# Antibody Fv variants against a Thermoprotei AsnC/Lrp protein

The target was an AsnC/Lrp ligand binding domain-containing transcription regulator from Thermoprotei.

Target sequence: MRARKMVKGYILVSTKPGKEYEVASEIMKIPFVSDVDVTYGLWDIVVRVEAPSLSDLDKIISNIRTLKFIEQTATLISQEMS

Starting Fv, numbered sequentially along each chain: VH: DVQLQESGPSLVKPSQTLSLTCSVTGDSISRGFWSWIRKFPGNRLEYMGYVMLGGLPYYNPSLKSRISITRDTSKNQYYLDLNSVTTEDTATYYCANDTDGYWGQGTLVTVSA VL: DIVLTQSPATLSVTPGNSVSLSCRASQSIRLVLHWYQQKSHESPRLLIKYASERVSGIPSRFRGRGRGTRFRLSINSVETEDFGMYFCQQTYQMPATFGGGTKLEIK

Structure prediction before any mutation:
Amino acid sequence: MRARKMVKGYILVSTKPGKEYEVASEIMKIPFVSDVDVTYGLWDIVVRVEAPSLSDLDKIISNIRTLKFIEQTATLISQEMS
Amino acid sequence: DVQLQESGPSLVKPSQTLSLTCSVTGDSISRGFWSWIRKFPGNRLEYMGYVMLGGLPYYNPSLKSRISITRDTSKNQYYLDLNSVTTEDTATYYCANDTDGYWGQGTLVTVSA
Amino acid sequence: DIVLTQSPATLSVTPGNSVSLSCRASQSIRLVLHWYQQKSHESPRLLIKYASERVSGIPSRFRGRGRGTRFRLSINSVETEDFGMYFCQQTYQMPATFGGGTKLEIK
């Protein structure tokens, strides 16, 4: 028997140049966001999420996409290994 | 121009629910973060919570399960319900989109027997 | 919760002189600190966001600086309309928190 608590995932975000920290601080306001890192490379921000459901994850993604200075997002959902 | 206006009772009895409405004009509440903030006697400010896209709320843990923030996008209004109030909940209540710096004028709510 | 400590609690100044208000955070908030002014019988007015970004319409005599745990709001050549309360706010970590305020009053 296995207990499953949360849906885990990562949201990769690119922003308008120079707006990475402003966007990161707005992302931190969203419930179920567990970590936000500003990164070098193709993506500017990596967002770690732990949501109670896929429906809540969809709400998190939608809230991120409607922030100012967002250019692109990509979502990776963690697959549980047993 | 974005304007926010609080409305609701100015006097609430202990153990009752404090219920306030924020009416927003000049912008849609369907996006962004729409907050409730209160200022206690003595100028202490407390961030109570907000509602965002999809009706997803955030609540300050200090208010635990007493608080509910909801919205009605067809009326462009959002709401505060604070349950089981005590005299310590006496404060001026503001609705705000504090990211963009828009605040209502505030409404004083007194909790007394 | 992140605690913001503002100092001094009260600052008396003659119009035309300059002042500096302090806000210290209990842990690093990078640059995610905002400054508000609140005059008697008015709602708070956002002056500075993200430590140093002046909001449109705010006079250039208001300058913010700092990062990490130490922040300052400077007001060059204080005008009579500047007297009132000043609050810092962090939105780096939820719940957002406010400092206790600095009252700017005429000397």

All structures and outcomes below are a model's predictions and have not been verified by experiment.

## 1. Light-chain Y92W

Light-chain Y92W against the starting design: predicted binding favored the variant. In CDR-L3, the tyrosine had rested on target M28, whereas the tryptophan lay across target Y21, A24 and S25. Light-chain L31 also reached target Y21, and heavy-chain F33 reached target E26. The broader indole probably covered this patch more fully. This variant became the template.

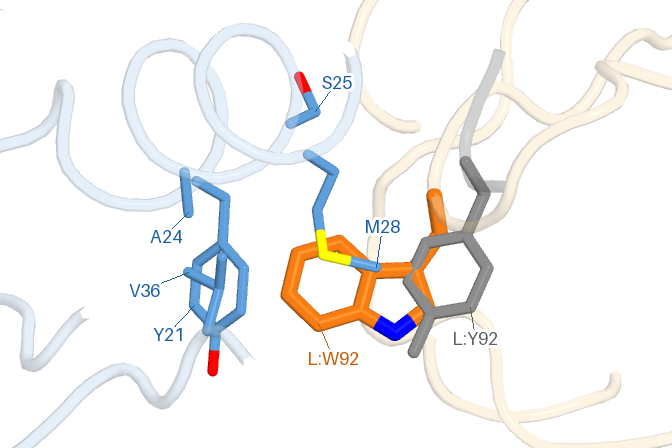
Light-chain Y92W near target Y21, A24, S25 and M28, with the old side chain gray, the new one orange and target residues blue. In every panel, a dashed line is a polar contact in that particular model; some don't hold up in repeat predictions, and the text doesn't count them.

## 2. Heavy-chain G54A

In silico, heavy-chain G54A lowered affinity for the target. Neither glycine nor alanine at this CDR-H2 position touched the target consistently, although a salt bridge between light-chain E53 and target K19 disappeared. The local contacts did not explain the loss, and the template was kept.

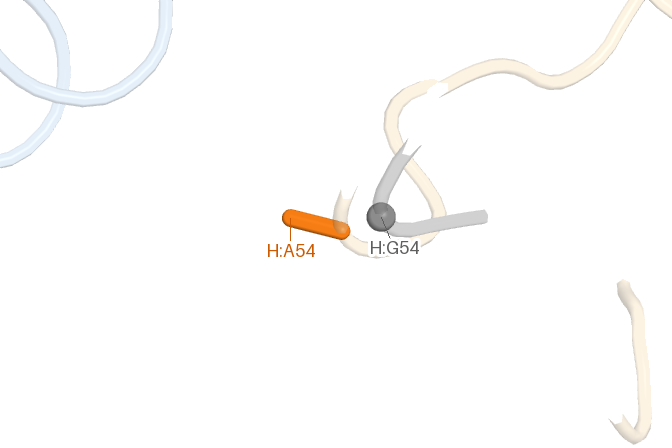
Heavy-chain G54A, with no target residue near enough to draw.

## 3. Light-chain W92K

For light-chain W92K, the predicted strength of binding shrank sharply. The model could no longer place the Fv reliably. In this template, a flexible, charged lysine apparently could not replace the flat ring lying on target Y21, A24 and S25. The tryptophan stayed.

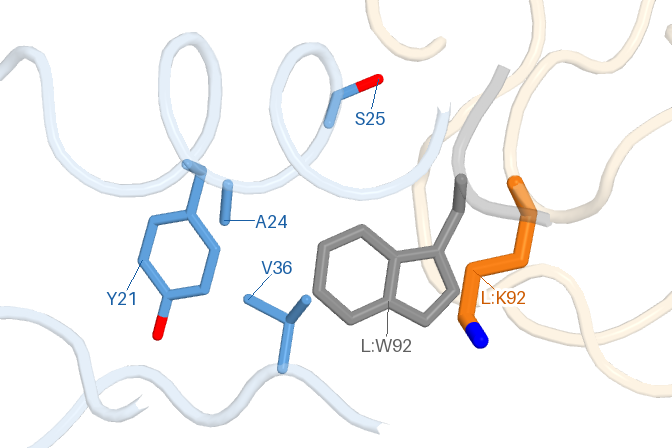
Light-chain W92K beside target Y21, A24 and S25.

## 4. Heavy-chain L53V

Heavy-chain L53V against the template was roughly a tie in predicted binding. The CDR-H2 leucine had touched target S62 and N63, and the shorter valine kept only N63. Packing on S62 therefore seemed to contribute little. The mutation was not carried forward.

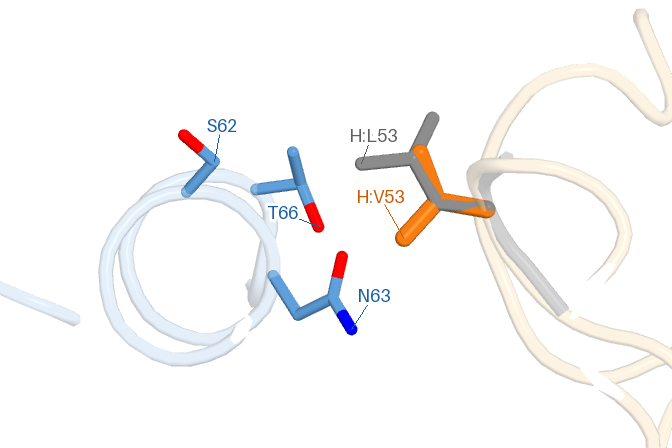
Heavy-chain L53V near target S62, N63 and T66.

## 5. Heavy-chain L53K + G54A

Heavy-chain L53K + G54A was computed to lower affinity. The lysine traded the leucine's packing on target S62 and N63 for a hydrogen bond to S62, while heavy-chain A54 still made no lasting contact. Heavy-chain M52 also lost target P31. Since G54A had been unfavorable alone, the lysine could not be blamed on this evidence. Neither mutation was kept.

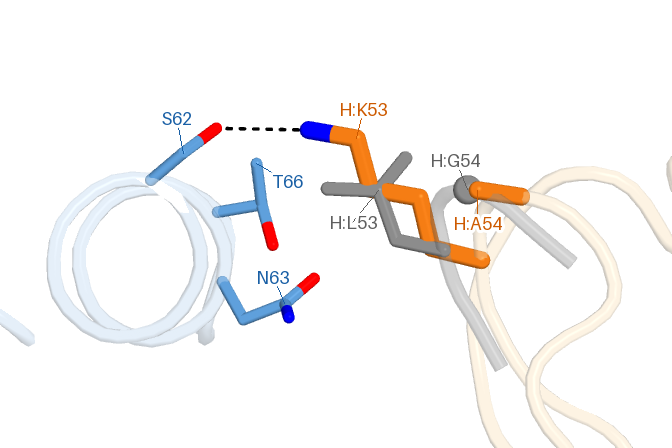
Heavy-chain L53K + G54A near target S62, N63 and T66.

## 6. Light-chain W92L

With light-chain W92L, modelled binding weakened greatly, and no dependable arrangement of the complex emerged. Leucine preserved hydrophobic character but lacked the indole's breadth, which suggested that this template needed more than a nonpolar group over target Y21, A24 and S25. The template stood.

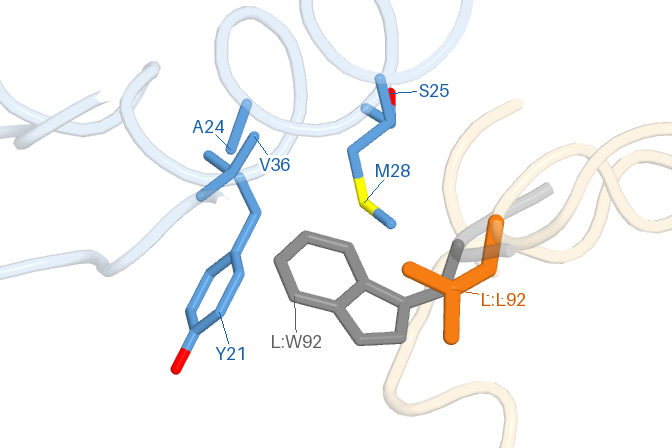
Light-chain W92L near target Y21, A24, S25 and M28.

## 7. Heavy-chain G54A + light-chain W92K

Heavy-chain G54A + light-chain W92K against the template: the predicted advantage went to the variant, although each mutation had been unfavorable alone. Light-chain K92 gave up the tryptophan's contacts and formed no stable replacements. Heavy-chain A54, however, now packed against target K59, and the backbones of heavy-chain A54 and G55 hydrogen-bonded to target N63.

The surrounding heavy-chain contacts shifted too. G32 gained a backbone hydrogen bond to target T66, and L53 moved from target N63 to T66. Y50 lost its packing on target K29, and M52 its packing on target P31. My reading is that the Fv settled differently, leaning on the target helix spanning K59 to T66 and no longer needing the tryptophan. Why that required both mutations was unclear. The pair entered the template together.

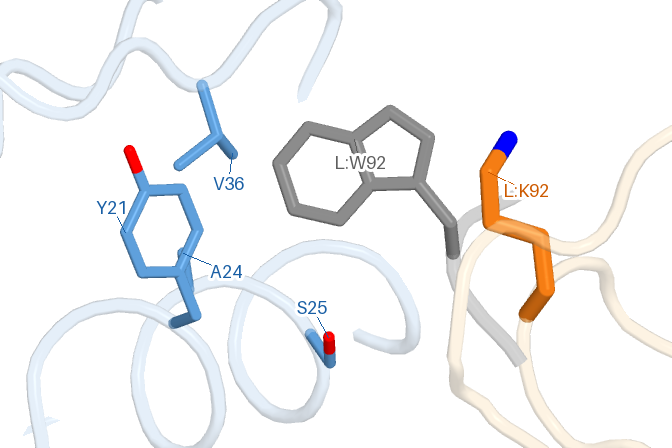
Light-chain W92K, from the double mutant, with target Y21, A24 and S25.

## 8. Heavy-chain Y50M

In silico, heavy-chain Y50M lowered affinity severely, leaving the binding mode uncertain. This CDR-H2 tyrosine had hydrogen-bonded to the backbone of target K29. Methionine has neither the hydroxyl nor the rigid ring that positions it, and either loss could have mattered. The tyrosine was retained.

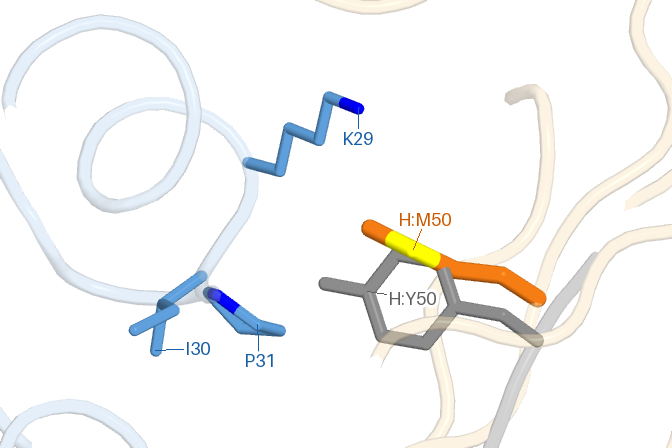
Heavy-chain Y50M beside target K29, I30 and P31.

## 9. Heavy-chain M52F

For heavy-chain M52F, the expected strength of binding fell steeply, and the model found no convincing placement. The CDR-H2 methionine had fitted against target I30 and N63, where a loop meets a helix. A rigid phenyl ring probably could not follow a contour that suited the flexible thioether chain. The template was unchanged.

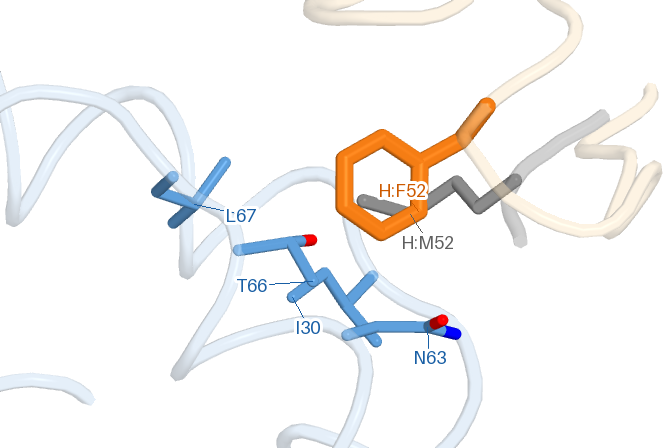
Heavy-chain M52F among target I30, N63, T66 and L67.

## 10. Heavy-chain L53K

Heavy-chain L53K against the template: predicted binding favored the variant. Lysine packed on target T66 as leucine had, and heavy-chain L56 lost a contact with target F32, so the contacts offered no clear explanation. Possibly the lysine's methylenes preserved the packing while its charged tip suited the solvent. The same mutation had been part of an unfavorable variant in trial 5, when light-chain W92 was still present. This time it joined the template.

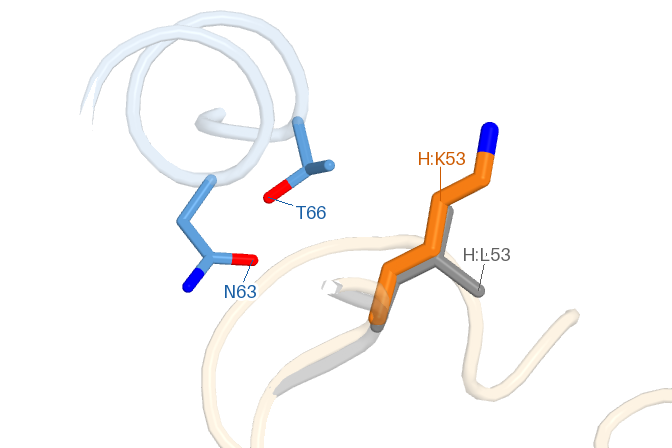
Heavy-chain L53K near target N63 and T66.

## 11. Heavy-chain L56F

The model predicted lower affinity for heavy-chain L56F. The CDR-H2 leucine had sat against target D56, K59 and I60. Phenylalanine kept these contacts and added target P31 and F32, yet wider contact brought no benefit. The ring may have fitted less comfortably, though the contacts alone did not show this. Leucine stayed.

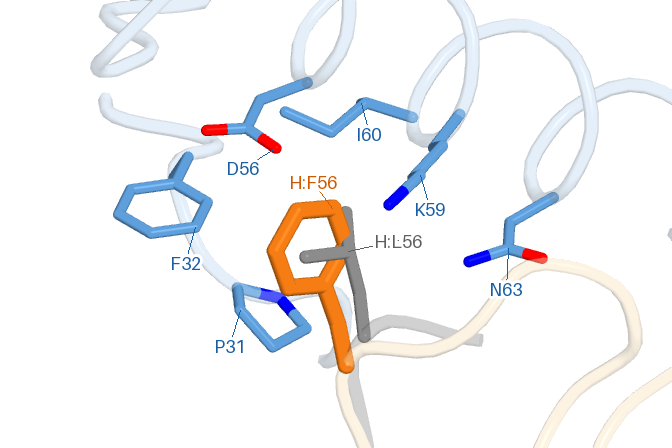
Heavy-chain L56F among target P31, F32, D56, K59 and I60.

## 12. Heavy-chain Y50F + light-chain Y50D

With heavy-chain Y50F + light-chain Y50D, computed binding dropped sharply, and the complex became poorly defined. The heavy-chain mutation removed the hydroxyl that had bonded to the target K29 backbone. The light-chain mutation, in CDR-L2, replaced a ring lying on target E22 and S25 with a carboxylate, which acidic E22 and E26 would probably repel. Their effects could not be separated, and both were discarded.

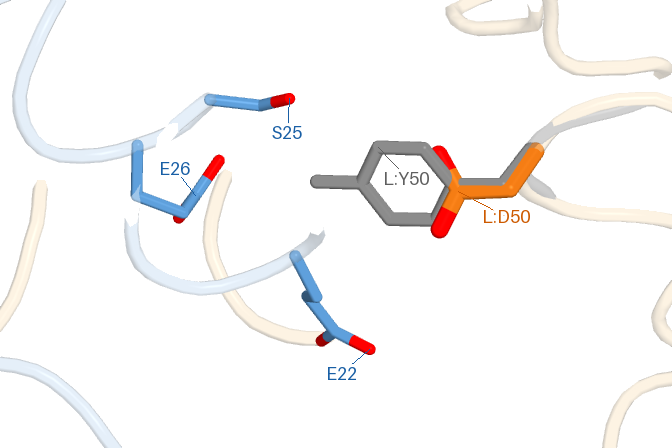
Light-chain Y50D laid onto the template's pose, with target E22, S25 and E26.

## 13. Heavy-chain G32T + K53Q

Heavy-chain G32T + K53Q against the template: predicted binding strongly favored the template, which was kept. The variant could not be positioned with any certainty. In CDR-H1, G32 had hydrogen-bonded through its backbone to target T66, the residue that heavy-chain K53 also leaned on. A branched threonine might have obstructed that close approach, while glutamine removed the lysine's charge. Neither mutation was tested alone.

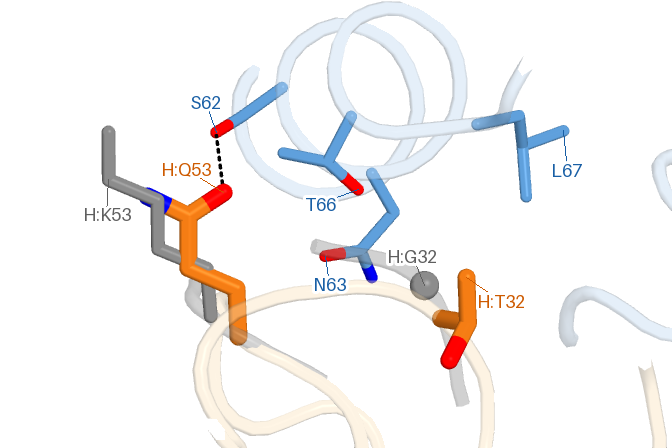
Heavy-chain G32T + K53Q near target S62, N63, T66 and L67.

## 14. Heavy-chain A54P + light-chain K49R

In silico, heavy-chain A54P + light-chain K49R greatly reduced affinity and gave no trustworthy binding geometry. The alanine had touched target K59 and made a backbone hydrogen bond to target N63. Proline, which lacks an amide hydrogen and restricts the backbone, could have disturbed both. The light-chain framework lysine had formed a salt bridge with target E22, and arginine kept the charge but altered its shape. The cause remained unresolved, and neither was adopted.

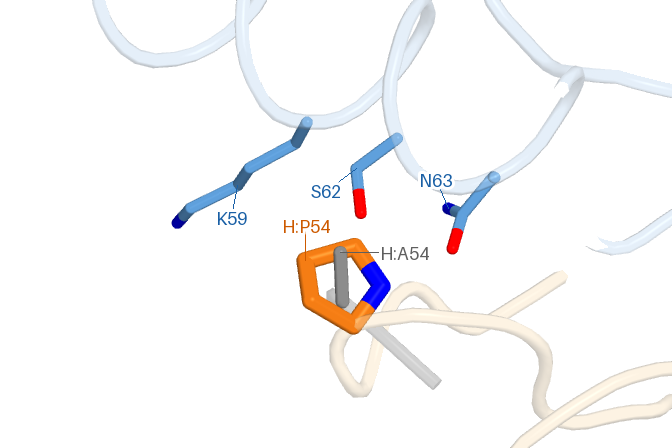
Heavy-chain A54P laid onto the template's pose, with target K59, S62 and N63.

## 15. Heavy-chain P57M

For heavy-chain P57M, the predicted strength of binding shrank drastically, and the Fv's placement became unreliable. The proline had only grazed target P31, so lost contact was an unlikely explanation. More plausibly, its ring had held CDR-H2 in shape. It remained in the template.

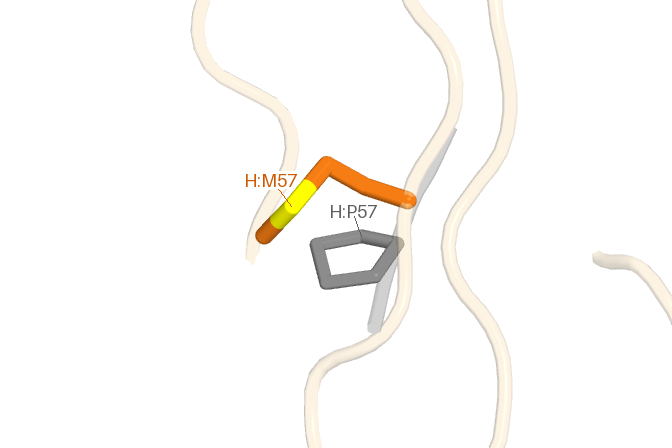
Heavy-chain P57M, with no target residue within drawing range.

## 16. Heavy-chain D100T

Heavy-chain D100T against the template: the template held a large advantage in modelled binding and was retained. The CDR-H3 aspartate had formed a salt bridge with target K68, whereas neutral threonine made no persistent contact. This basic loop residue appeared to need a negatively charged partner.

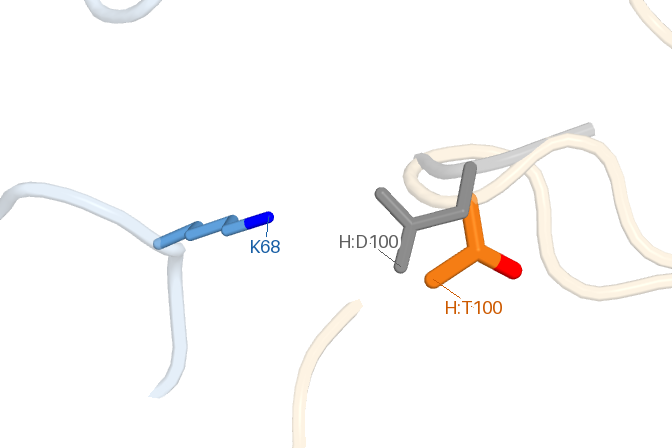
Heavy-chain D100T with target K68.

## 17. Heavy-chain L56V

Heavy-chain L56V was computed to lower affinity substantially. Valine lost the leucine's hold on target D56, K59 and I60, and neighboring heavy-chain G55 lost its backbone hydrogen bond to target N63. Taken with L56F, this suggested a site with a narrow size preference, valine being too short and phenylalanine perhaps too bulky. Leucine was again kept.

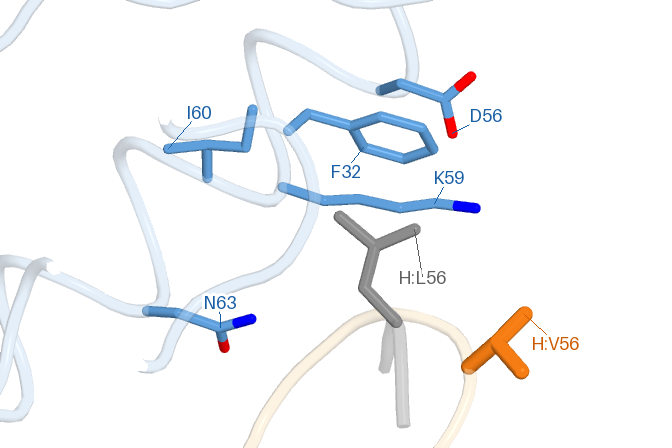
Heavy-chain L56V near target D56, K59, I60 and N63.

## 18. Heavy-chain A54R

With heavy-chain A54R, predicted binding weakened severely, and the model settled on no clear complex. Alanine had sat close against target K59, with its backbone bonded to target N63. Arginine probably crowded that approach and brought a positive charge next to K59. The mutation was rejected.

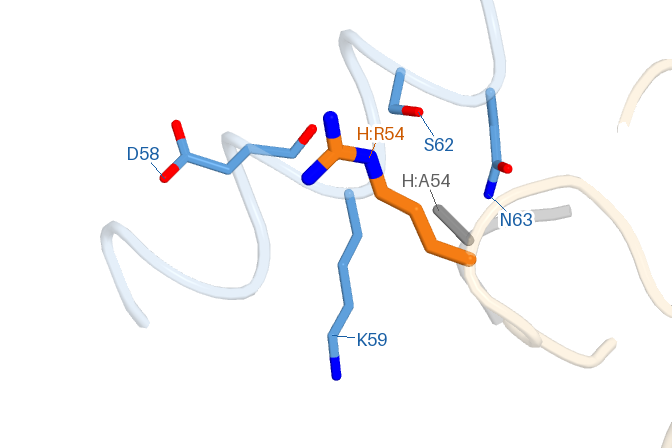
Heavy-chain A54R laid onto the template's pose, with target D58, K59, S62 and N63.

## The resulting design and the target's preferences

The best design was the variant from trial 10, which differed from the start by heavy-chain L53K + G54A and light-chain Y92K. It was predicted to bind far better than the starting Fv, and its interface was modelled with confidence.

Final sequence: VH: DVQLQESGPSLVKPSQTLSLTCSVTGDSISRGFWSWIRKFPGNRLEYMGYVMKAGLPYYNPSLKSRISITRDTSKNQYYLDLNSVTTEDTATYYCANDTDGYWGQGTLVTVSA VL: DIVLTQSPATLSVTPGNSVSLSCRASQSIRLVLHWYQQKSHESPRLLIKYASERVSGIPSRFRGRGRGTRFRLSINSVETEDFGMYFCQQTKQMPATFGGGTKLEIK

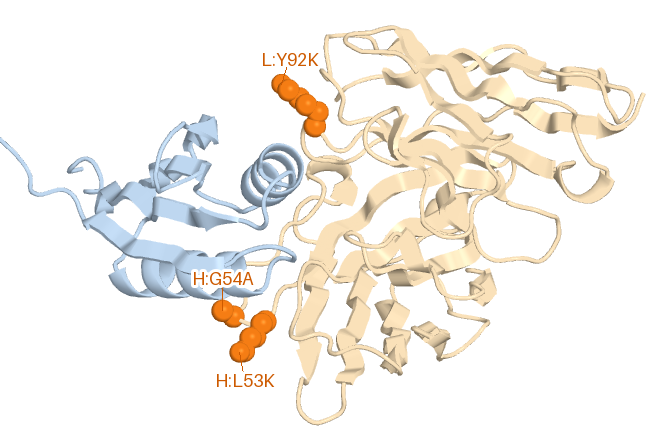
The final complex, with the target pale blue, the Fv pale orange and side chains that differ from the start as orange spheres.

The predictions favored a close heavy-chain fit along the target helix from D56 to T66. That meant a small alanine at heavy-chain 54, leucine at 56, flexible methionine at 52 and lysine at 53, with proline at 57 probably supporting the loop. Backbone hydrogen bonds ran from heavy-chain A54 and G55 to target N63, and from heavy-chain G32 to target T66.

Around target K29, the favored design used heavy-chain Y50 to bond to the backbone, with packing from heavy-chain F33 and light-chain M94. Complementary charges paired heavy-chain D100 with target K68, heavy-chain D98 with target K29, and light-chain K49 with target E22, on which light-chain Y50 also lay. Of these, only heavy-chain Y50 and D100 were mutated in isolation.

The predictions argued against rings at heavy-chain 52 or 56, valine at 56, arginine at 54, methionine at 50 or 57, and loss of the charge at 100. They also made context decisive: light-chain 92 favored tryptophan while heavy-chain 54 was glycine, but lysine once it was alanine, so those mutations are best kept as a pair.